A lone tyrosine, the only aromatic residue of the site, sits on a strand beside the helices of the target, a CopG family transcriptional regulator.

Target sequence: MKVTDLPKHWEDKKEDTDRPQSYTLRLPLEDAARIAALAELYPDRSETDILNDMIGAALDDLTRQTPLKGKLESVKK

Starting minibinder: SERERLLREGRVLFESFGIDAEALSREAVIKRYKRVLAGAEQGYMEFPANPNAGNKSEEFLELLVRYALNVLAAQ

Predicted starting complex, target first:
């Protein structure tokens, strides 16, 4: 799923399954404020849902669009 | 009043990030801005997450979030 697909995905029917929490992610204030506002725009989605979807979609975008896929993963391991 | 100050400041902040504050209720703006102010004292906000990113570092996950937010703002 592309990042640009997320607004449509969030307006559509909500899945009844939440992912189990396994991380506490610390975000800079600017990013956090934008996520909080998104959760209000899409009230059937929690901040956790939005955050998880954004991370997954961003990773898919980067791995699909860049010849640097291997470099990105090896640098962050 | 305190409510009016929080509403004004919250709207300015959210619009500076490209968020249409008119799409949010007054109570939602105030509620979310209070959460942001609490995070500002610590320099961050904490979010529960379970991303399908496997073994990625928190710094890399933060970069992915910034990327996604920037893409969404460009729409």
């Amino acid at each position: 799923m592309k990042v640009t697909d997320l607004p449509k995905h969030w307006e559509d029917k909500k899945e009844d399954t939440d992912r189990p929490q396994s991380y506490t992610l610390r975000l800079p204030l600017e990013d956090a404020a934008r996520i909080a506002a998104l959760a209000e725009l899409y009230p059937d989605r929690s901040e956790t849902d939005i955050l998880n979807d954004m991370i997954g979609a961003a990773l898919d975008d980067l791995t699909r669009q860049t010849p640097l896929k291997g470099k990105l993963e090896s640098v962050k391991k | 009043s305190e409510r009016e100050r929080l509403l004004r400041e919250g709207r300015v902040l959210f619009e500076s990030f490209g968020i249409d504050a008119e799409a949010l209720s007054r109570e939602a703006v105030i509620k979310r801005y209070k959460r942001v102010l609490a995070g500002a004292e610590q320099g961050y906000m904490e979010f529960p997450a379970n991303p399908n990113a496997g073994n990625k570092s928190e710094e890399f996950l933060e970069l992915l979030v910034r990327y996604a937010l920037n893409v969404l703002a460009a729409q």

The 75-residue binder pairs its own strand with the target's and sets three helices around it. All structures and binding outcomes here come from computer modelling, and none is measured. Each mutant is made from, and compared with, the best design so far, called the incumbent.

Problem. What does P48M, in the binder's strand, do to the design?

Solution. It gives a poorer predicted binder, and the starting design stays. The backbone of P48 hydrogen-bonds to target T48, whereas the mutant cannot be placed reliably on the target. Proline's ring may hold the strand in a useful shape, though there are no dependable new contacts to test that idea.

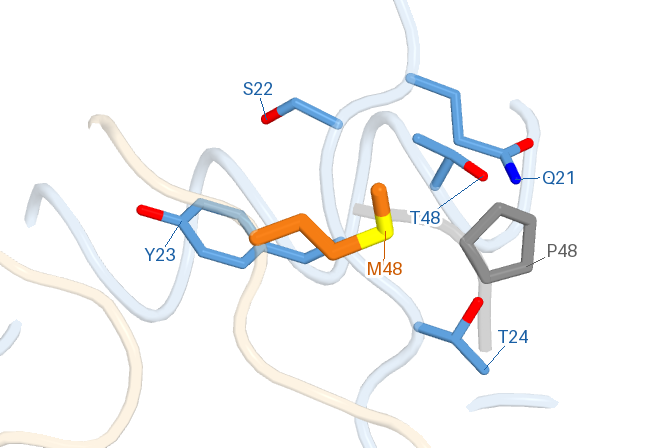
P48M, laid onto the earlier pose near target Y23 and T48, with the old side chain gray, the new one orange and target residues blue. Dashes in these pictures mark polar contacts in a single prediction; the discussion ignores those that don't recur across predictions.

Problem. How does M45I, also in the binder's strand, fare?

Solution. Predicted binding is about the same, so methionine stays. Isoleucine preserves the backbone hydrogen bond with target L27 and the packing against L29 and A32. Either hydrophobic shape seems to suit this patch.

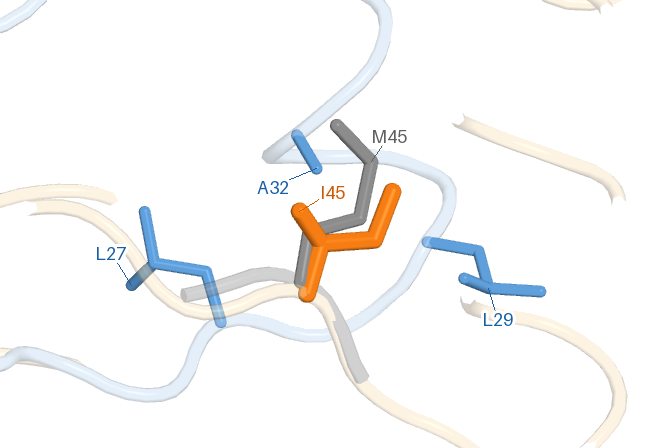
M45I beside target L27, L29 and A32.

Problem. N50S shortens a polar side chain on the binder's strand. What follows?

Solution. The mutant is level with the incumbent and is set aside. Asparagine hydrogen-bonds to target S22 and the backbone of P20, and through its own backbone to target N52. Serine merely rests against that N52. The lost bonds may be worth little because water competes for them.

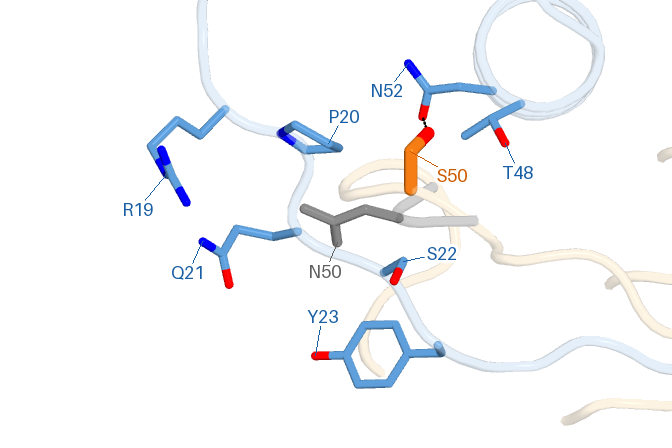
N50S with target P20, S22 and N52.

Problem. What comes of F17W, a larger ring in the binder's first helix?

Solution. Little changes in predicted binding, and phenylalanine remains. F17 lies against target E30, A33 and R34, while tryptophan covers L29, E30 and A33. The extra bulk appears to trade one neighbor for another.

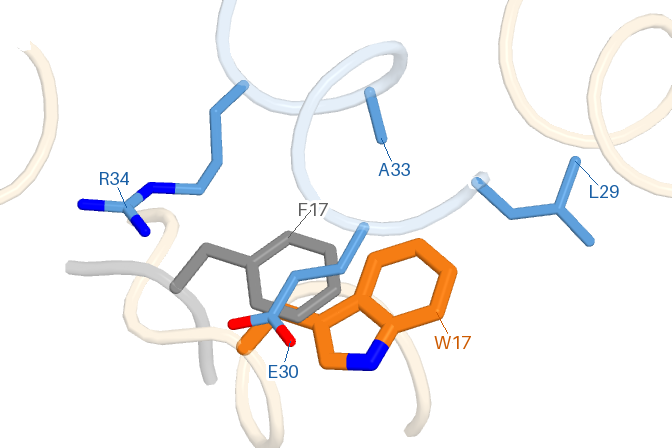
F17W against target L29, E30, A33 and R34.

Problem. Does V36Y, in the binder's second helix, alter the prediction?

Solution. It makes a comparable predicted binder and is not kept. Valine touches target L29 and A33, but tyrosine reaches only L29, so the larger side chain finds no new partner.

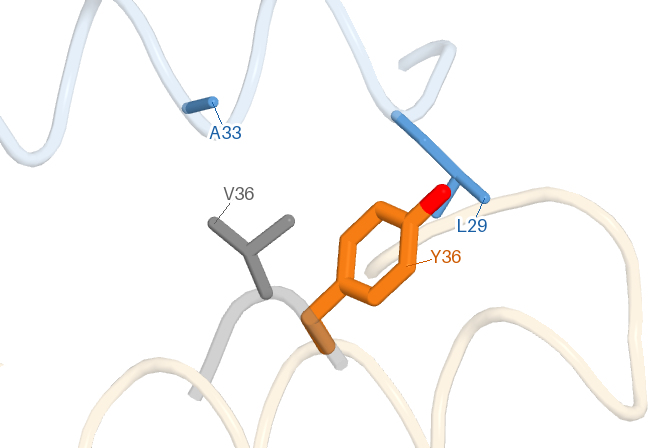
V36Y near target L29 and A33.

Problem. F60Q swaps a ring for an amide in the binder's third helix. What is the effect?

Solution. The prediction hardly moves, and the incumbent stands. Phenylalanine leans on target L59, whereas glutamine has no lasting contact with the target. That hydrophobic contact therefore looks dispensable.

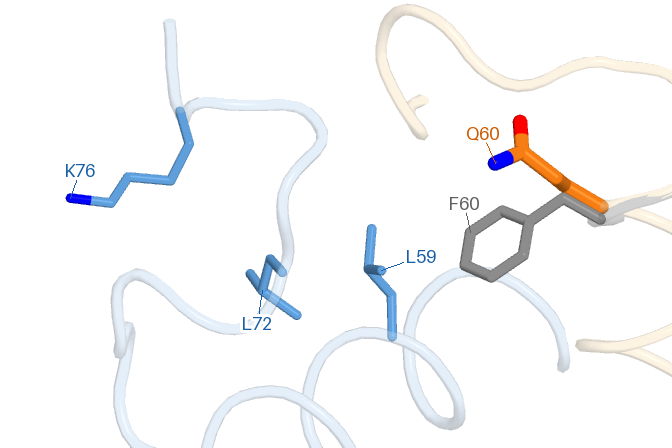
F60Q with target L59, L72 and K76.

Problem. How does Y67K, further along the same helix, compare?

Solution. It is neither a better nor a poorer predicted binder, so tyrosine stays. Y67 contacts target V3, A58 and D61 and hydrogen-bonds to D61. Lysine settles against target L62 instead, without forming the salt bridge to D61 that its charge might suggest.

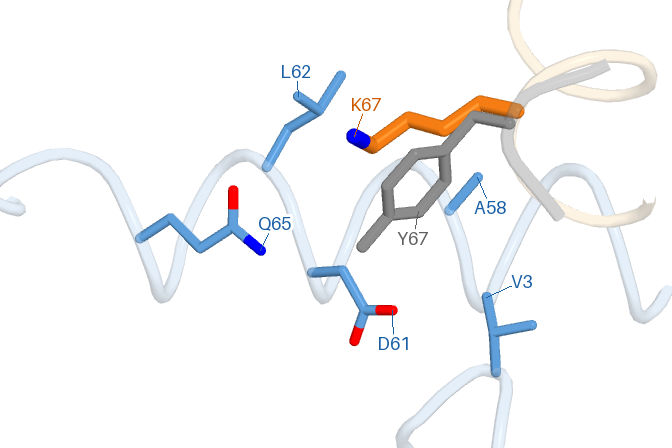
Y67K among target V3, A58, D61 and L62.

Problem. What happens with F47Q, in the middle of the binder's strand?

Solution. Predicted binding is roughly unchanged, and the edit is dropped. F47 pairs its backbone with target L25 and nestles among L27, A32, I35, E47 and L51. Glutamine pairs with and touches target Y23, which suggests that the strand slips in register. The contacts do not explain why leaving this pocket costs so little.

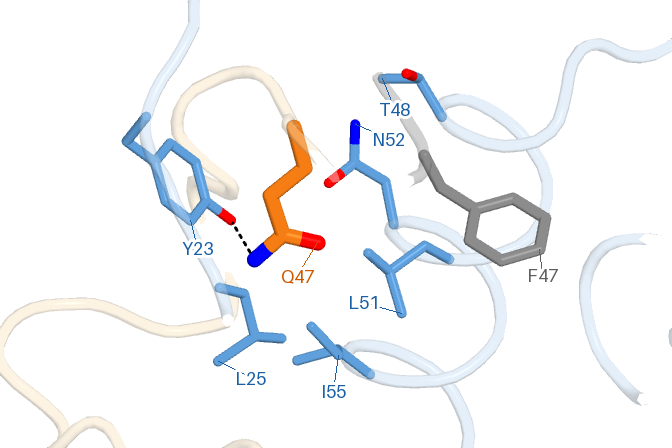
F47Q, with the old binder laid onto the new pose, near target Y23, L25 and L51.

Problem. R32I replaces a charged residue with a hydrophobic one in the binder's second helix. How does it fare?

Solution. The mutant is a far better predicted binder and becomes the incumbent. Arginine forms salt bridges with target E40 and E47 and touches A36. Isoleucine sits on target A33, A36 and A37, whose small methyl groups offer a nonpolar surface that a compact, branched side chain probably covers better. Binder K31 now bridges to target E40, perhaps making up for the arginine, and binder I19 and L24 gain contact with target A33 and A37, respectively.

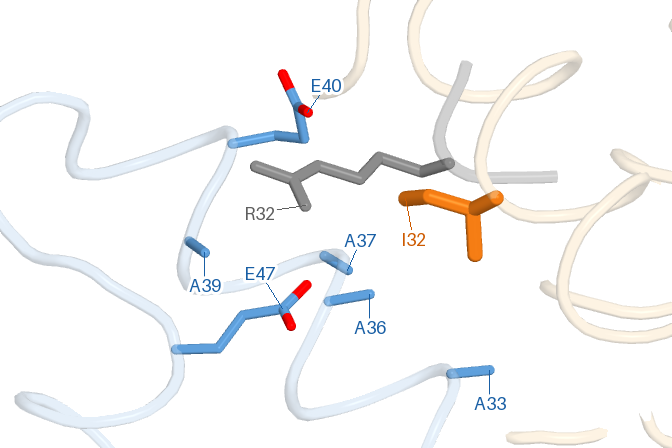
R32I with target A33, A36, A37, E40 and E47.

Problem. With I32 in place, what does R35W do one turn along that helix?

Solution. It yields a similar predicted binder, so arginine is retained. A salt bridge with target E47 gives way to packing against A32 and A36, and the two kinds of contact may be of about equal value here.

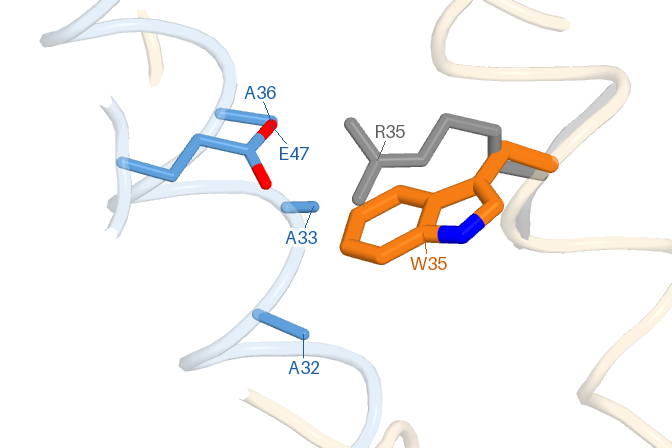
R35W beside target A32, A36 and E47.

Problem. What is the result of F17I, in the binder's first helix?

Solution. The mutant ties with the incumbent and goes no further. Phenylalanine now touches target E30 and A33. Isoleucine keeps E30, loses A33 and adds a hydrogen bond from its backbone to target R34, so a ring seems optional here.

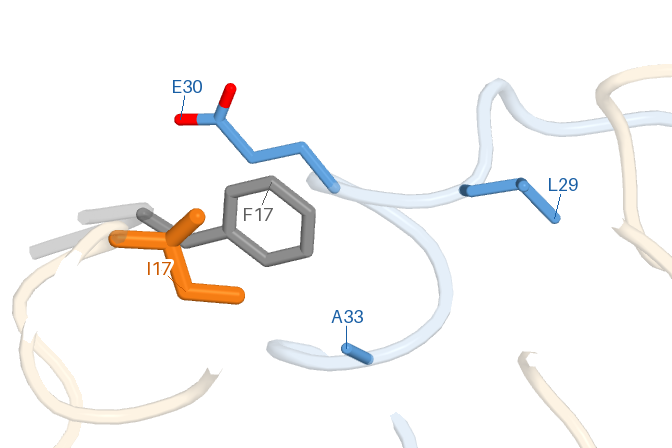
F17I near target L29, E30 and A33.

Problem. Y44F removes a hydroxyl from the binder's strand. Does it matter?

Solution. Predicted binding holds steady, and Y44 stays. Both rings lie against target R26, which suggests that the hydroxyl adds little to the contact.

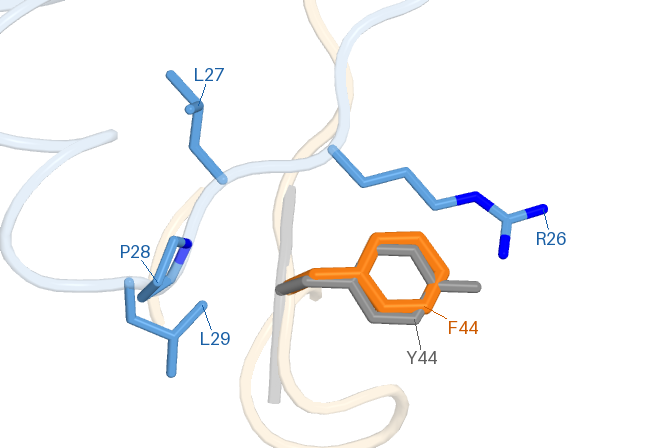
Y44F alongside target R26, L27 and P28.

Problem. How does the design respond to F17E, a negative charge in the binder's first helix?

Solution. It is about as good a predicted binder as before, and the edit is not adopted. Glutamate loses target A33 but still touches E30 despite their like charges. The position may be exposed enough for water to screen the repulsion.

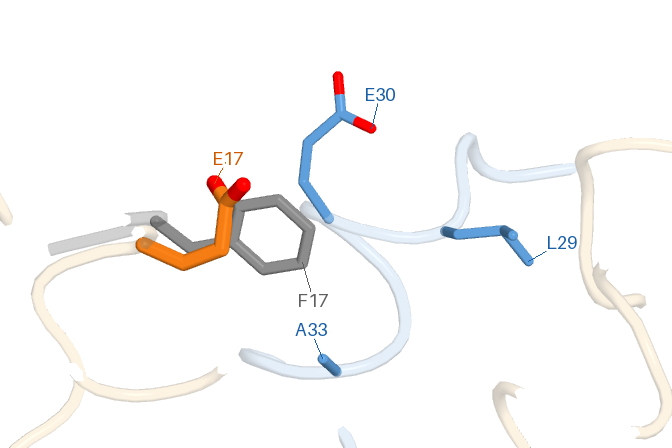
F17E facing target L29, E30 and A33.

Problem. What does G43F do in the loop just before the binder's strand?

Solution. Predicted binding is much the same, so glycine remains. G43 only grazes target L27, P28 and L29. In the mutant the pose shifts: F43 pairs with target L25 and packs among L27, A32, I35 and E47, the place binder F47 otherwise holds. F47 moves to target Y23, and binder M45 loses its pairing and packing. One phenylalanine apparently stands in for another, with no net gain.

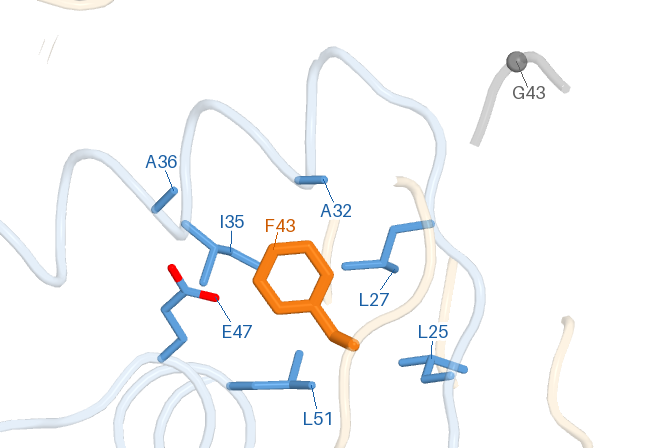
G43F, with the old binder laid onto the new pose, among target L25, L27, A32, I35 and E47.

Problem. E46A trims an acidic residue on the binder's strand. What follows?

Solution. The prediction shows no real difference, and the incumbent is unchanged. Glutamate touches target T24 and forms a salt bridge with R26, while alanine scarcely reaches either. The bridge seems to contribute little, as is common on protein surfaces.

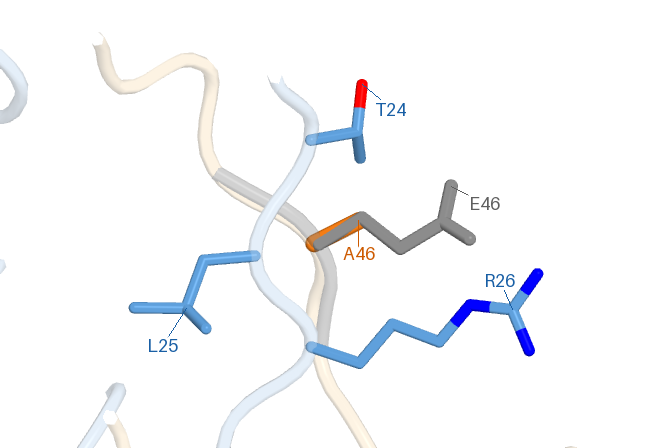
E46A opposite target T24, L25 and R26.

Problem. How does P51V, at the end of the binder's strand, compare?

Solution. A better predicted binder results, and R32I+P51V is the new incumbent. Proline rests on target Y23 and I55 but has no backbone NH to donate. Valine keeps those contacts, adds target N52 and makes a backbone hydrogen bond with target Q21, so the gain plausibly comes from longer strand pairing. The binder's own N52 also comes to lie against target D18 and R19.

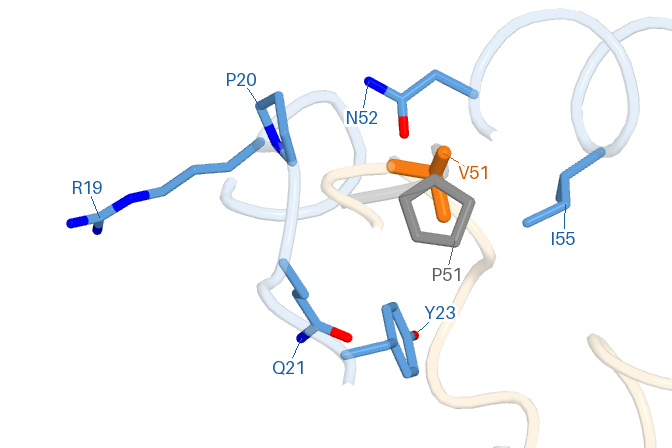
P51V with target Q21, Y23, N52 and I55.

Problem. What does F17W do in the first helix of this incumbent?

Solution. Here it makes a poorer predicted binder and is discarded. Both rings touch target L29, E30 and A33, and W17 adds a backbone hydrogen bond to R34. Elsewhere, however, binder V51 loses its pairing with target Q21, and binder N52 leaves target D18 and R19. The bulky ring may nudge the binder away from these contacts, which would also explain why the same edit is neutral in the starting design, where they are absent.

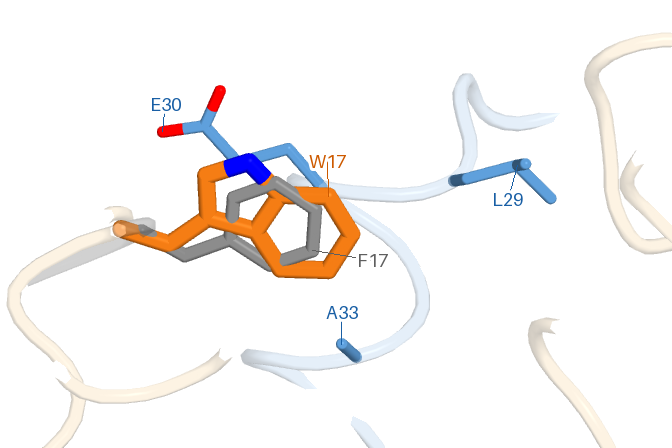
F17W, with the old binder laid onto the new pose, near target L29, E30 and A33.

Problem. What comes of E58A, in the binder's third helix?

Solution. The mutant is a better predicted binder, and the edit is carried forward. Glutamate presses against target Y23 and L25, whereas alanine hardly brushes them, and the backbone of binder K56 gains a hydrogen bond to target Y23. Removing a charge from beside these largely nonpolar side chains may lower the cost of burying them and let the neighboring loop settle.

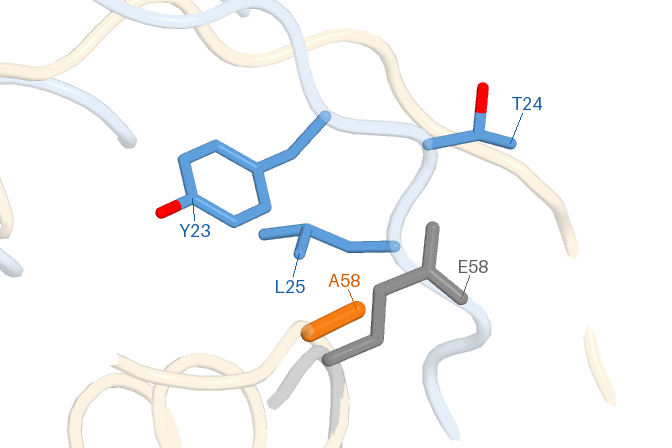
E58A beside target Y23, T24 and L25.

The best design overall is R32I+P51V+E58A, a far better predicted binder than the start, with a confidently modelled interface.

Final sequence: SERERLLREGRVLFESFGIDAEALSREAVIKIYKRVLAGAEQGYMEFPANVNAGNKSAEFLELLVRYALNVLAAQ

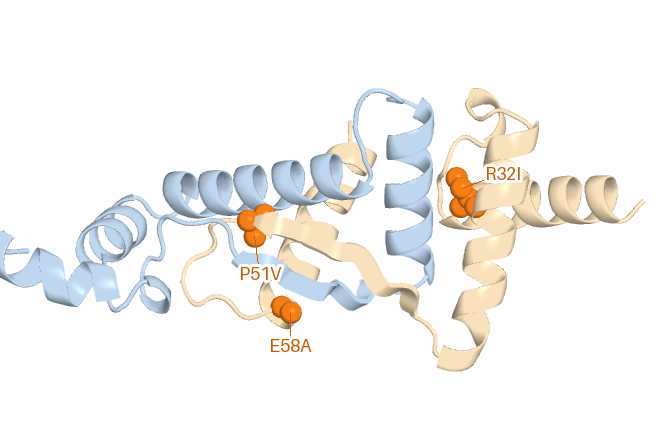
The final complex, with the target pale blue, the binder pale orange and the side chains from R32I+P51V+E58A as orange spheres.

Against this target, the predictions favor a binder strand whose positions 45, 47, 49 and 51 pair with the backbone of target L27, L25, Y23 and Q21. Position 51 does better with valine, which offers both a backbone NH and hydrophobic packing, while position 48 prefers proline to methionine. Methionine or isoleucine serves at 45. F47 fills a mostly hydrophobic pocket, although a rearranged strand tolerates glutamine at that position.

Around the strand, the predictions favor a compact hydrophobic residue at binder position 32, over target A33, A36 and A37, with binder K31 and R35 meeting the nearby glutamates. They also favor a small, uncharged residue at 58, beside target Y23 and L25. Binder L61, L64, V65 and L69 cover further nonpolar surface, though no mutant tests them. The choices to avoid are arginine at 32, methionine at 48, proline at 51, glutamate at 58 and, once the strand pairing is extended, tryptophan at 17.